Substitutions in a minibinder against CheX

The target is the chemotaxis protein CheX.

Target sequence: MVITSSLKGVLLDSAKEVFESMVSMTLEETEGQRPDPTGVTLLGTITFAGNLEGCLGVCCDMAGARAIAAGMLCMDSPDELADEDLADAMGEIANMVMGAVKTRIQDNYQSILISIPSVVQGRELRRRPNDGMIQMATTTRVGAEHLVEFSLVYREAAGA

Starting binder sequence: SEEQIRIDKALIAEYQAALEILKPLVAAADKAGDNEAQKKYDIEYMMTHFLLFVTKHRLKRSQ

Backbone model:
């Protein structure tokens, strides 16, 4: 059974929980805005397999990633964070958000295995095109300032 | 300090060992259909993974 009408809500609730508990920052959903693709952004992705399979993505610009990493590491002055530290933080965000999603859907989708996250830095990073997969995204504002986009691309495993 | 560096290195080793133990426990709980154990081990895995991330960064900054 698929809870398709509430997976966007599951994604948003999962992100809010992770940011409140592990980053000490509040997320508020925002309408229609995305991180500017012409600037440098970080895209953290994590794949999952099982009864539900797909990919979860987290995207923000470098300033957003710096604020997130500072929150995770409890730093007042994150100027010494290297781009590698920002990428590591974004990978950990993807991991924790996916874990929270897994927990929320576990009654309907058991046996989900989560991969190691992957992080890419660049300009004009694009959402993956999908054949036969459901795609959704929600953009949030973190700390009343930074745009962060969360995305899911998924399908139910064939053969039920 | 040297003492904090020693402590962080020991913590990193402990967290890495715990992750190696937790992964098969999650798989075993899943195979047994034990949803409560699976949730418990998933939470422990995520928290240990996060602590490893923080501790590695703290060690990097102190060296």
């Amino acid at each position: 059974m698929v809870i398709t009408s509430s997976l966007k809500g599951v994604l948003l609730d999962s992100a809010k929980e992770v940011f409140e508990s592990m980053v000490s920052m509040t997320l508020e959903e925002t309408e229609g805005q995305r991180p500017d693709p012409t600037g440098v952004t970080l895209l953290g992705t994590i794949t999952f397999a099982g009864n539900l399979e797909g990919c979860l993505g987290v995207c923000c610009d470098m300033a957003g990633a710096r604020a997130i990493a500072a929150g995770m590491l409890c730093m007042d002055s994150p100027d010494e964070l290297a781009d590698e530290d920002l990428a590591d933080a974004m990978g950990e965000i993807a991991n924790m958000v996916m874990g929270a999603v897994k927990t929320r859907i576990q009654d309907n989708y058991q046996s989900i295995l989560i991969s190691i996250p992957s992080v890419v830095q660049g300009r004009e990073l694009r959402r993956r095109p999908n054949d036969g997969m459901i795609q959704m995204a929600t953009t949030t504002r973190v700390g009343a300032e930074h745009l962060v986009e969360f995305s899911l691309v998924y399908r139910e495993a064939a053969g039920a | 300090s040297e003492e904090q560096i020693r402590i962080d290195k020991a913590l990193i080793a402990e967290y890495q060992a715990a992750l190696e133990i937790l992964k098969p426990l999650v798989a075993a709980a899943d195979k047994a259909g034990d949803n409560e154990a699976q949730k418990k081990y998933d939470i422990e895995y995520m928290m240990t993974h996060f602590l490893l991330f923080v501790t590695k960064h703290r060690l990097k900054r102190s060296q």

Every structure and binding effect described here is a computational prediction, not a measurement.

Step 1. In the H57K variant, the binder's predicted hold on the target is much stronger. His57, on the binder's second helix, rests against target Leu73 and Leu81. Lysine keeps the Leu73 contact, gives up Leu81 and forms salt bridges with target Asp85 and Asp88. Its hydrocarbon stem and charged tip probably suit this spot, where a hydrophobic surface meets an acidic one. The variant becomes the incumbent, the design on which further substitutions are made.

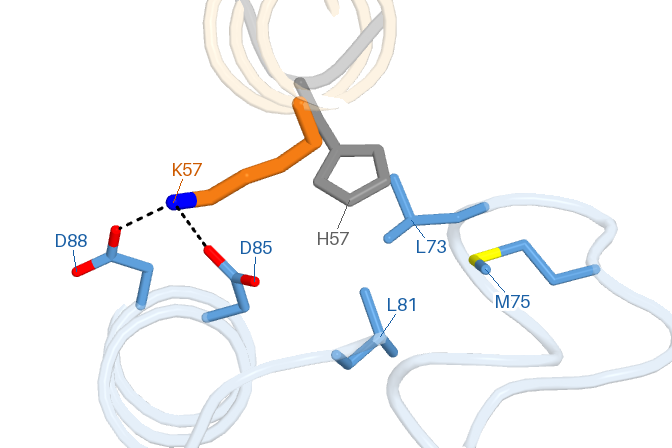
H57K, with the old side chain in gray, the new one in orange, and target Leu73, Leu81, Asp85 and Asp88 in blue. These views use one predicted model apiece and draw its polar contacts as dashes; some don't hold up in repeat predictions, and the text doesn't count them.

Step 2. F53L with R61P vs. the incumbent: much weaker predicted binding. In the incumbent, binder Phe53 nestles among target Met72, Leu73, Asp88, Ala89 and Glu92, and binder Arg61 lies against target Met75. The variant cannot be placed reliably on CheX. Leucine may underfill the ring's site, and proline may disrupt the end of the helix.

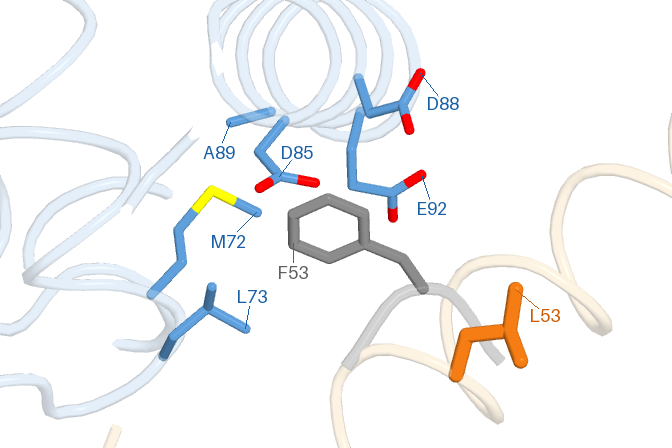
F53L among target Met72, Leu73, Asp88, Ala89 and Glu92.

Step 3. What K60S does to modelled binding, relative to the incumbent, is reduce it. Binder Lys60, late in the second helix, pairs with target Asp85, whereas the short, neutral serine finds no lasting partner. Losing that salt bridge is the likely cause, although binder Asp30 also loses contact with target Leu113.

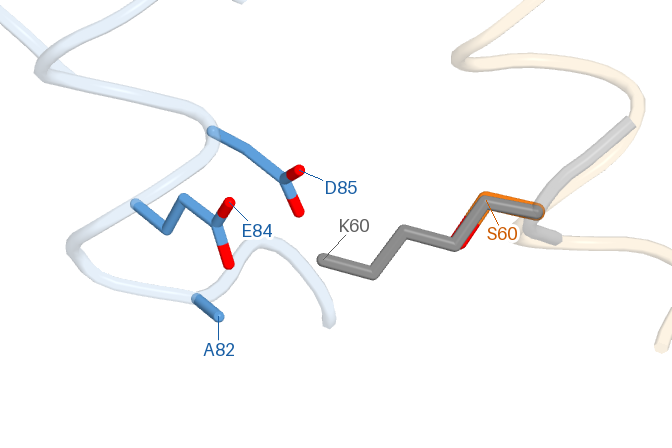
K60S near target Ala82, Glu84 and Asp85.

Step 4. With V54L and K60G, the binder's computed hold is much weaker. Binder residue 54 touches target Leu73 as either valine or leucine, while Gly60 forfeits the bridge to target Asp85. The drop exceeds that of K60S, perhaps because glycine destabilizes helices or because leucine fits less well.

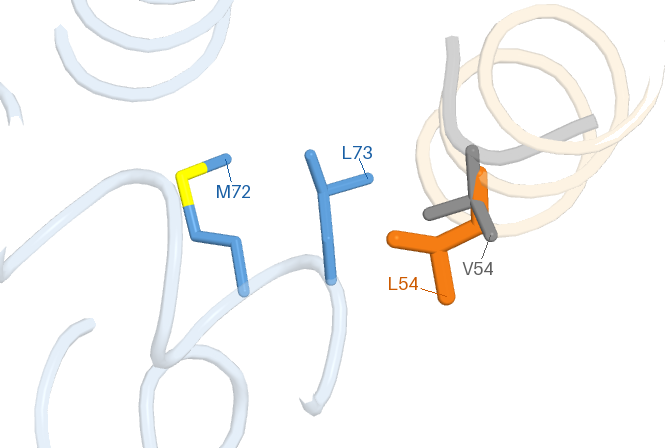
V54L beside target Met72 and Leu73.

Step 5. D42Q with R61K vs. the incumbent: much weaker in the prediction. Binder Asp42, on the second helix, forms a salt bridge with target Lys102, but neutral glutamine only grazes that area. Binder Lys61 trades arginine's contact with target Met75 for a bridge to Glu80. The new charge pair evidently fails to make up for what is lost.

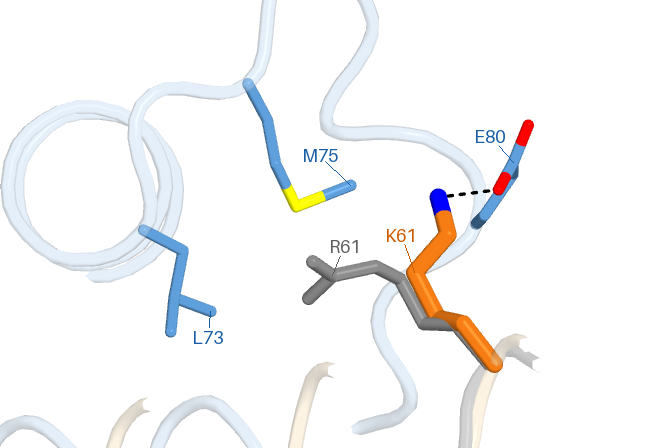
R61K near target Leu73, Met75 and Glu80.

Step 6. The expected effect of F53V with K60L is to reduce binding sharply. No dependable bound structure emerges, so the explanation rests on the old contacts. Valine is probably too small to cover the surface under binder Phe53, and leucine has no charge to offer target Asp85.

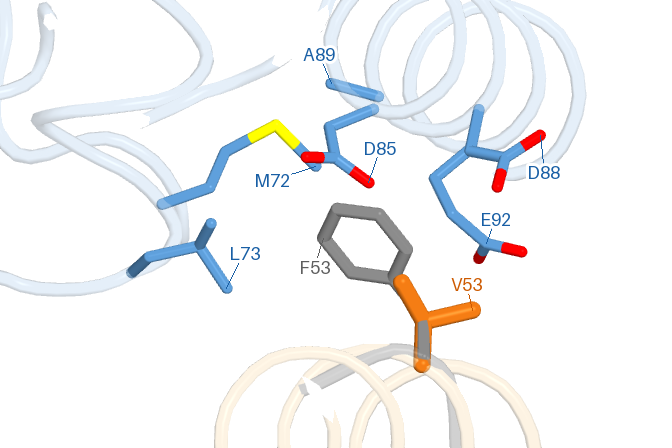
F53V laid onto the earlier design's pose, with target Met72, Leu73, Asp88, Ala89 and Glu92.

Step 7. In the variant with K39R and V54N, the modelled hold is much weaker. Binder Arg39 stays against target Thr103 and adds a salt bridge to Asp107. Binder Asn54 stays against target Leu73 and adds a hydrogen bond to the Met72 backbone. These gains do not explain the result. Possible costs are placing a polar amide on a hydrophobic surface and the lost packing between binder Asp42 and target Lys102.

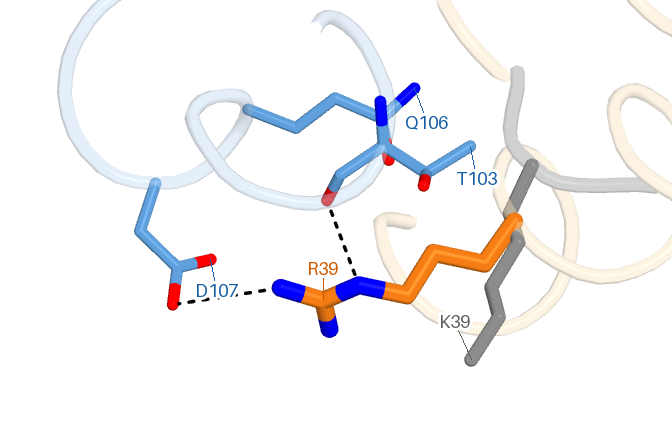
K39R near target Thr103, Gln106 and Asp107.

Step 8. K57Y with K60L vs. the incumbent: much weaker computed binding. The pair removes the binder lysines that engage target Asp85 and, in the case of Lys57, Asp88. The variant's position on CheX is uncertain, plausibly because neither replacement can complement those acids.

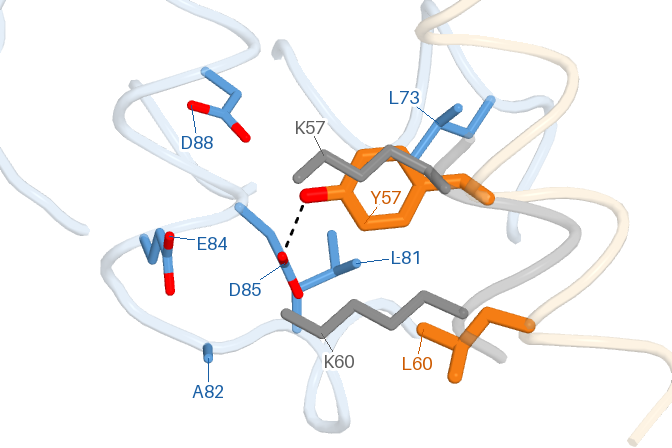
K57Y and K60L near target Leu73, Leu81, Asp85 and Asp88.

Step 9. What P24V and M46Y do to predicted binding is improve it. Binder residue 46, midway along the second helix, shifts its contact from target Met96 to Asn95 and Gly99, where glycine's lack of a side chain may leave room for a flat ring. Binder residue 24 makes no persistent target contact in either form, though removing proline may steady the first helix. Neither substitution can be credited alone, and both join H57K in the incumbent.

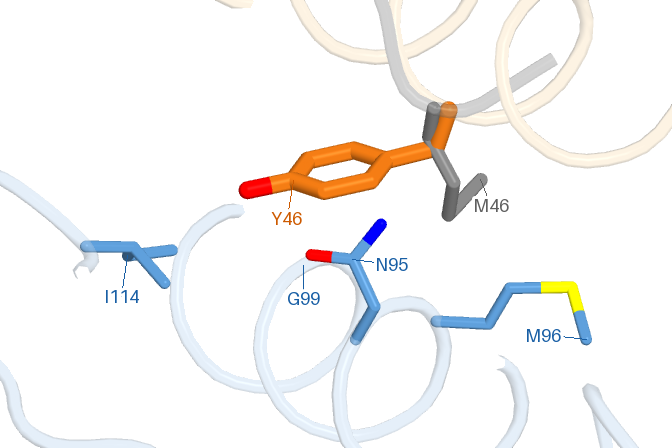
M46Y near target Asn95, Met96, Gly99 and Ile114.

Step 10. With K60R and R61A, the binder's expected hold is much weaker. Arginine keeps the charge that binder Lys60 presents to target Asp85 but alters its shape, and alanine probably cannot reach target Met75 as Arg61 does. Without a trustworthy model of the complex, the cause stays open.

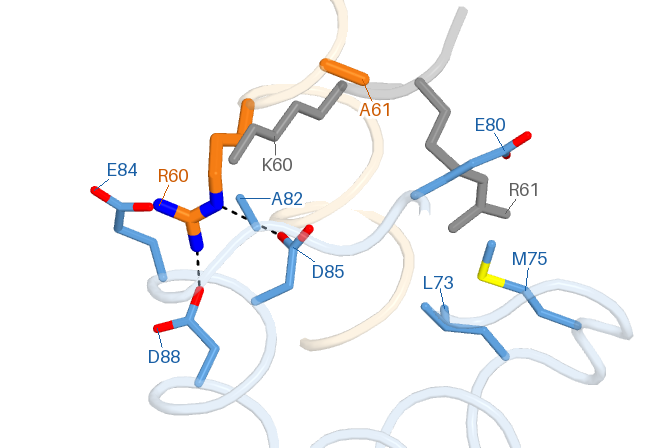
K60R and R61A near target Met75, Glu80 and Asp85.

Step 11. Y46A with R61Q vs. the incumbent: much weaker modelled binding. Binder Ala46 loses the ring's contacts with target Asn95 and Gly99, and binder Gln61 merely brushes target Met75 and Leu81. Packing thins at both sites, and either loss could account for the drop.

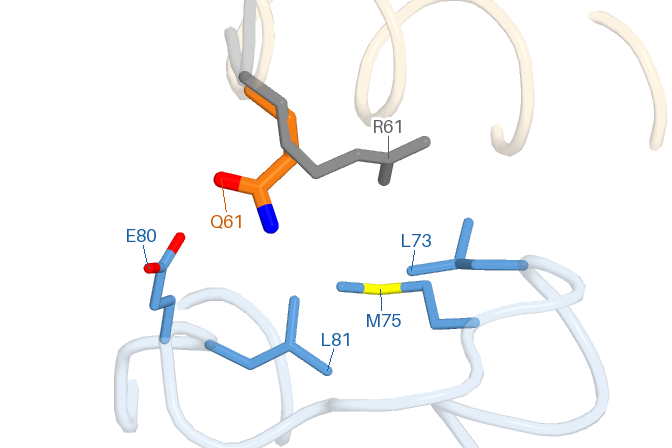
R61Q near target Met75, Glu80 and Leu81.

Step 12. The computed effect of H49F with R61K is a large reduction in binding. Binder His49, on the second helix, lies against target Glu92 and hydrogen bonds to it, a bond that phenylalanine's ring cannot supply. The variant has no reliable placement, and since R61K also features in the loss at step 5, H49F cannot be singled out.

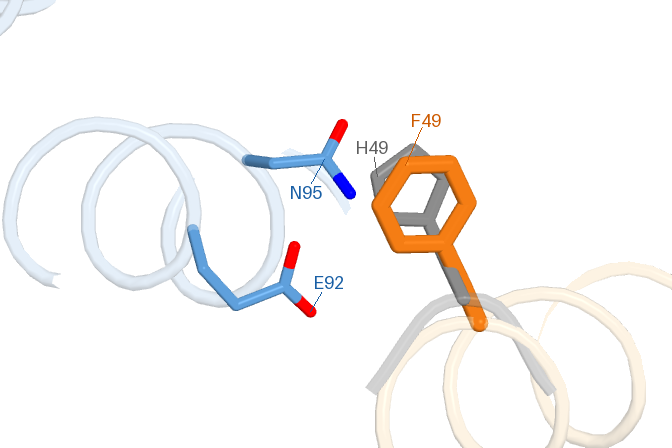
H49F beside target Glu92 and Asn95.

Step 13. In the K57L variant, the predicted hold is weaker. Binder Leu57 still touches target Leu73 and Asp85, but the salt bridges to Asp85 and Asp88 vanish, and binder Phe53 slips off Leu73. Together with step 1, this single substitution suggests that position 57 benefits from positive charge beyond what packing provides.

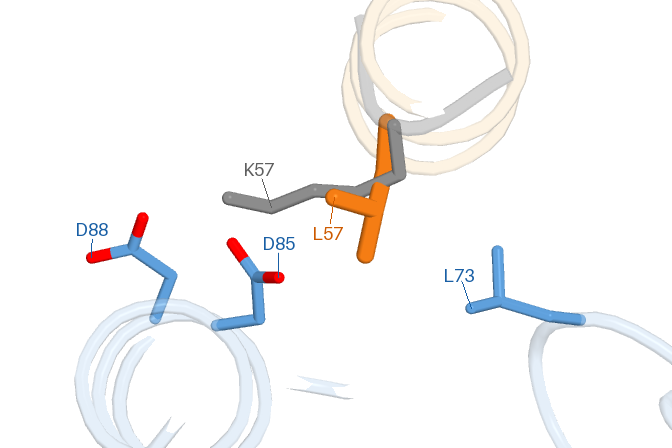
K57L beside target Leu73, Asp85 and Asp88.

Step 14. D42R with F53I vs. the incumbent: much weaker expected binding. The bound arrangement is too uncertain to yield new contacts. Binder Arg42 would bring a like charge toward target Lys102, where aspartate supplies an opposite one, and isoleucine lacks the broad face of binder Phe53. Both could contribute.

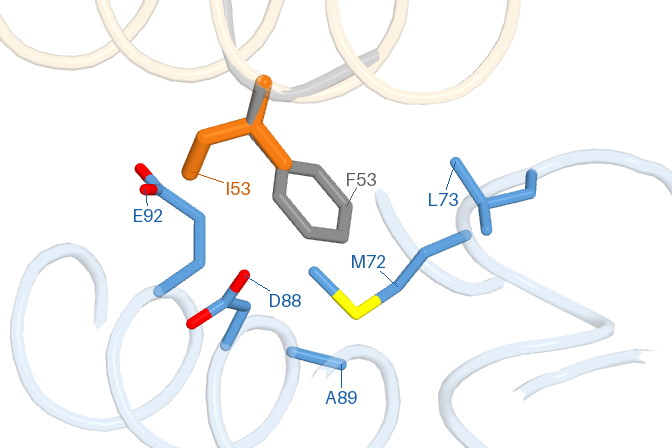
F53I laid onto the earlier design's pose, with target Met72, Leu73, Asp88, Ala89 and Glu92.

Step 15. What H49R and F53L do to modelled binding is reduce it greatly. Binder Arg49 forms a salt bridge with target Glu92 in place of histidine's hydrogen bond, but binder Leu53 only skims target Asp88 and Glu92. The binder shifts, parting its Asp30 from target Ser111 and bringing its Lys39 to target Glu17. This fits a role for Phe53 in seating the helix.

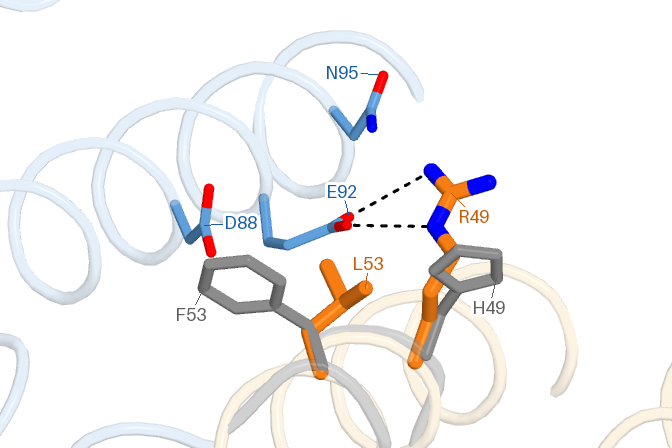
F53L and H49R, with the old binder laid onto the new pose, near target Asp88, Glu92 and Asn95.

Step 16. With Q38R and F53Q, the computed hold is much weaker. Binder Gln38, early in the second helix, has only faint contact with target Lys102 and Gln106, while Arg38 hydrogen bonds to Thr103. Binder Gln53 retains just a light touch on target Asp88. The binder shifts again, leaving its Lys39 paired with target Glu17 but near the like charge of Arg104. The missing ring is a plausible cause, though it is not isolated.

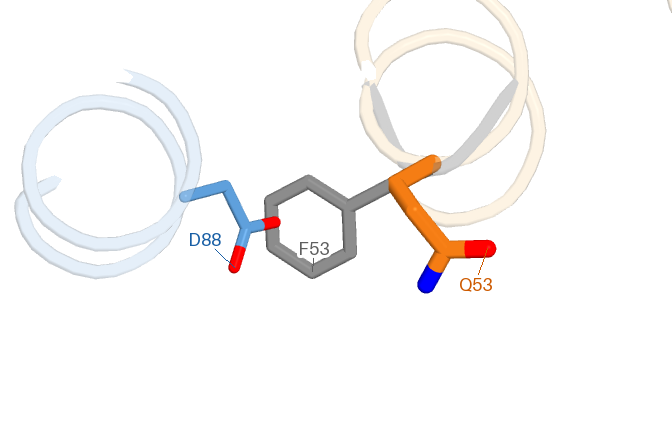
F53Q, with the old binder laid onto the new pose, near target Asp88.

Step 17. Q38E with M47F vs. the incumbent: stronger predicted binding. Binder Glu38 turns glutamine's faint contacts into a salt bridge with target Lys102 and a hydrogen bond to Gln106. Binder Phe47 sits on target Met22 as methionine did, perhaps more snugly, and binder Asn35 gains a hydrogen bond to target Asp107. Either substitution may supply the gain, and both are kept.

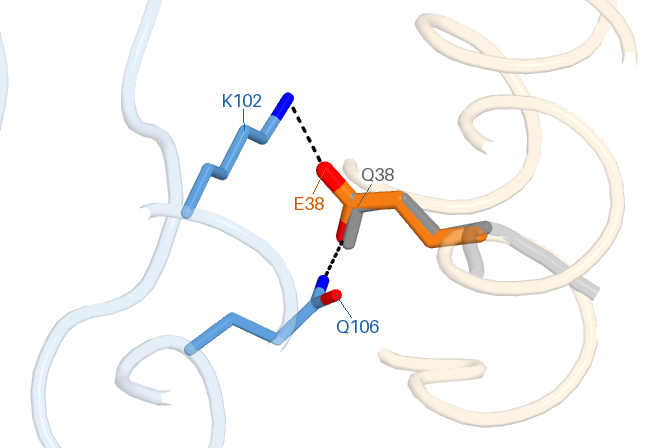
Q38E beside target Lys102 and Gln106.

The best design overall carries P24V, Q38E, M46Y, M47F and H57K. It has a confidently modelled interface and is predicted to bind much more strongly than the starting binder.

Final binder sequence: SEEQIRIDKALIAEYQAALEILKVLVAAADKAGDNEAEKKYDIEYYFTHFLLFVTKKRLKRSQ

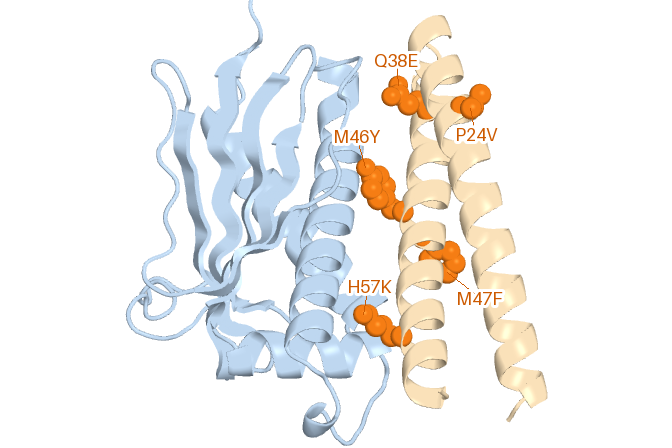
The final complex, with the target in pale blue, the binder in pale orange and side chains that differ from the start as orange spheres.

The predictions favor a binder helix with an aromatic middle and charges matched to CheX at each end. In the middle, binder Phe47, Phe50 and Phe53, helped by Val54, cover a hydrophobic surface that includes target Met22, Met72, Leu73 and Met96. Binder Tyr46 lies over target Gly99, and binder His49 hydrogen bonds to target Glu92 and Asn95.

Toward the helix's C-terminal end, the target's Asp85 and Asp88 patch favors lysines at binder positions 57 and 60, the only preferences backed by single substitutions, while binder Arg61 lays its long side chain on target Met75. At the other end, target Lys102 favors acids at binder positions 38 and 42. Nearby, binder Lys39 pairs with target Asp107, and binder Asp30 on the first helix hydrogen bonds to target Ser111.

The predictions argue against neutralizing binder positions 42, 57 or 60 and against replacing Phe53, Val54, His49 or Arg61, although the evidence beyond the lysines comes only from paired substitutions. A new salt bridge is no assurance of better predicted binding when existing packing is lost along the way.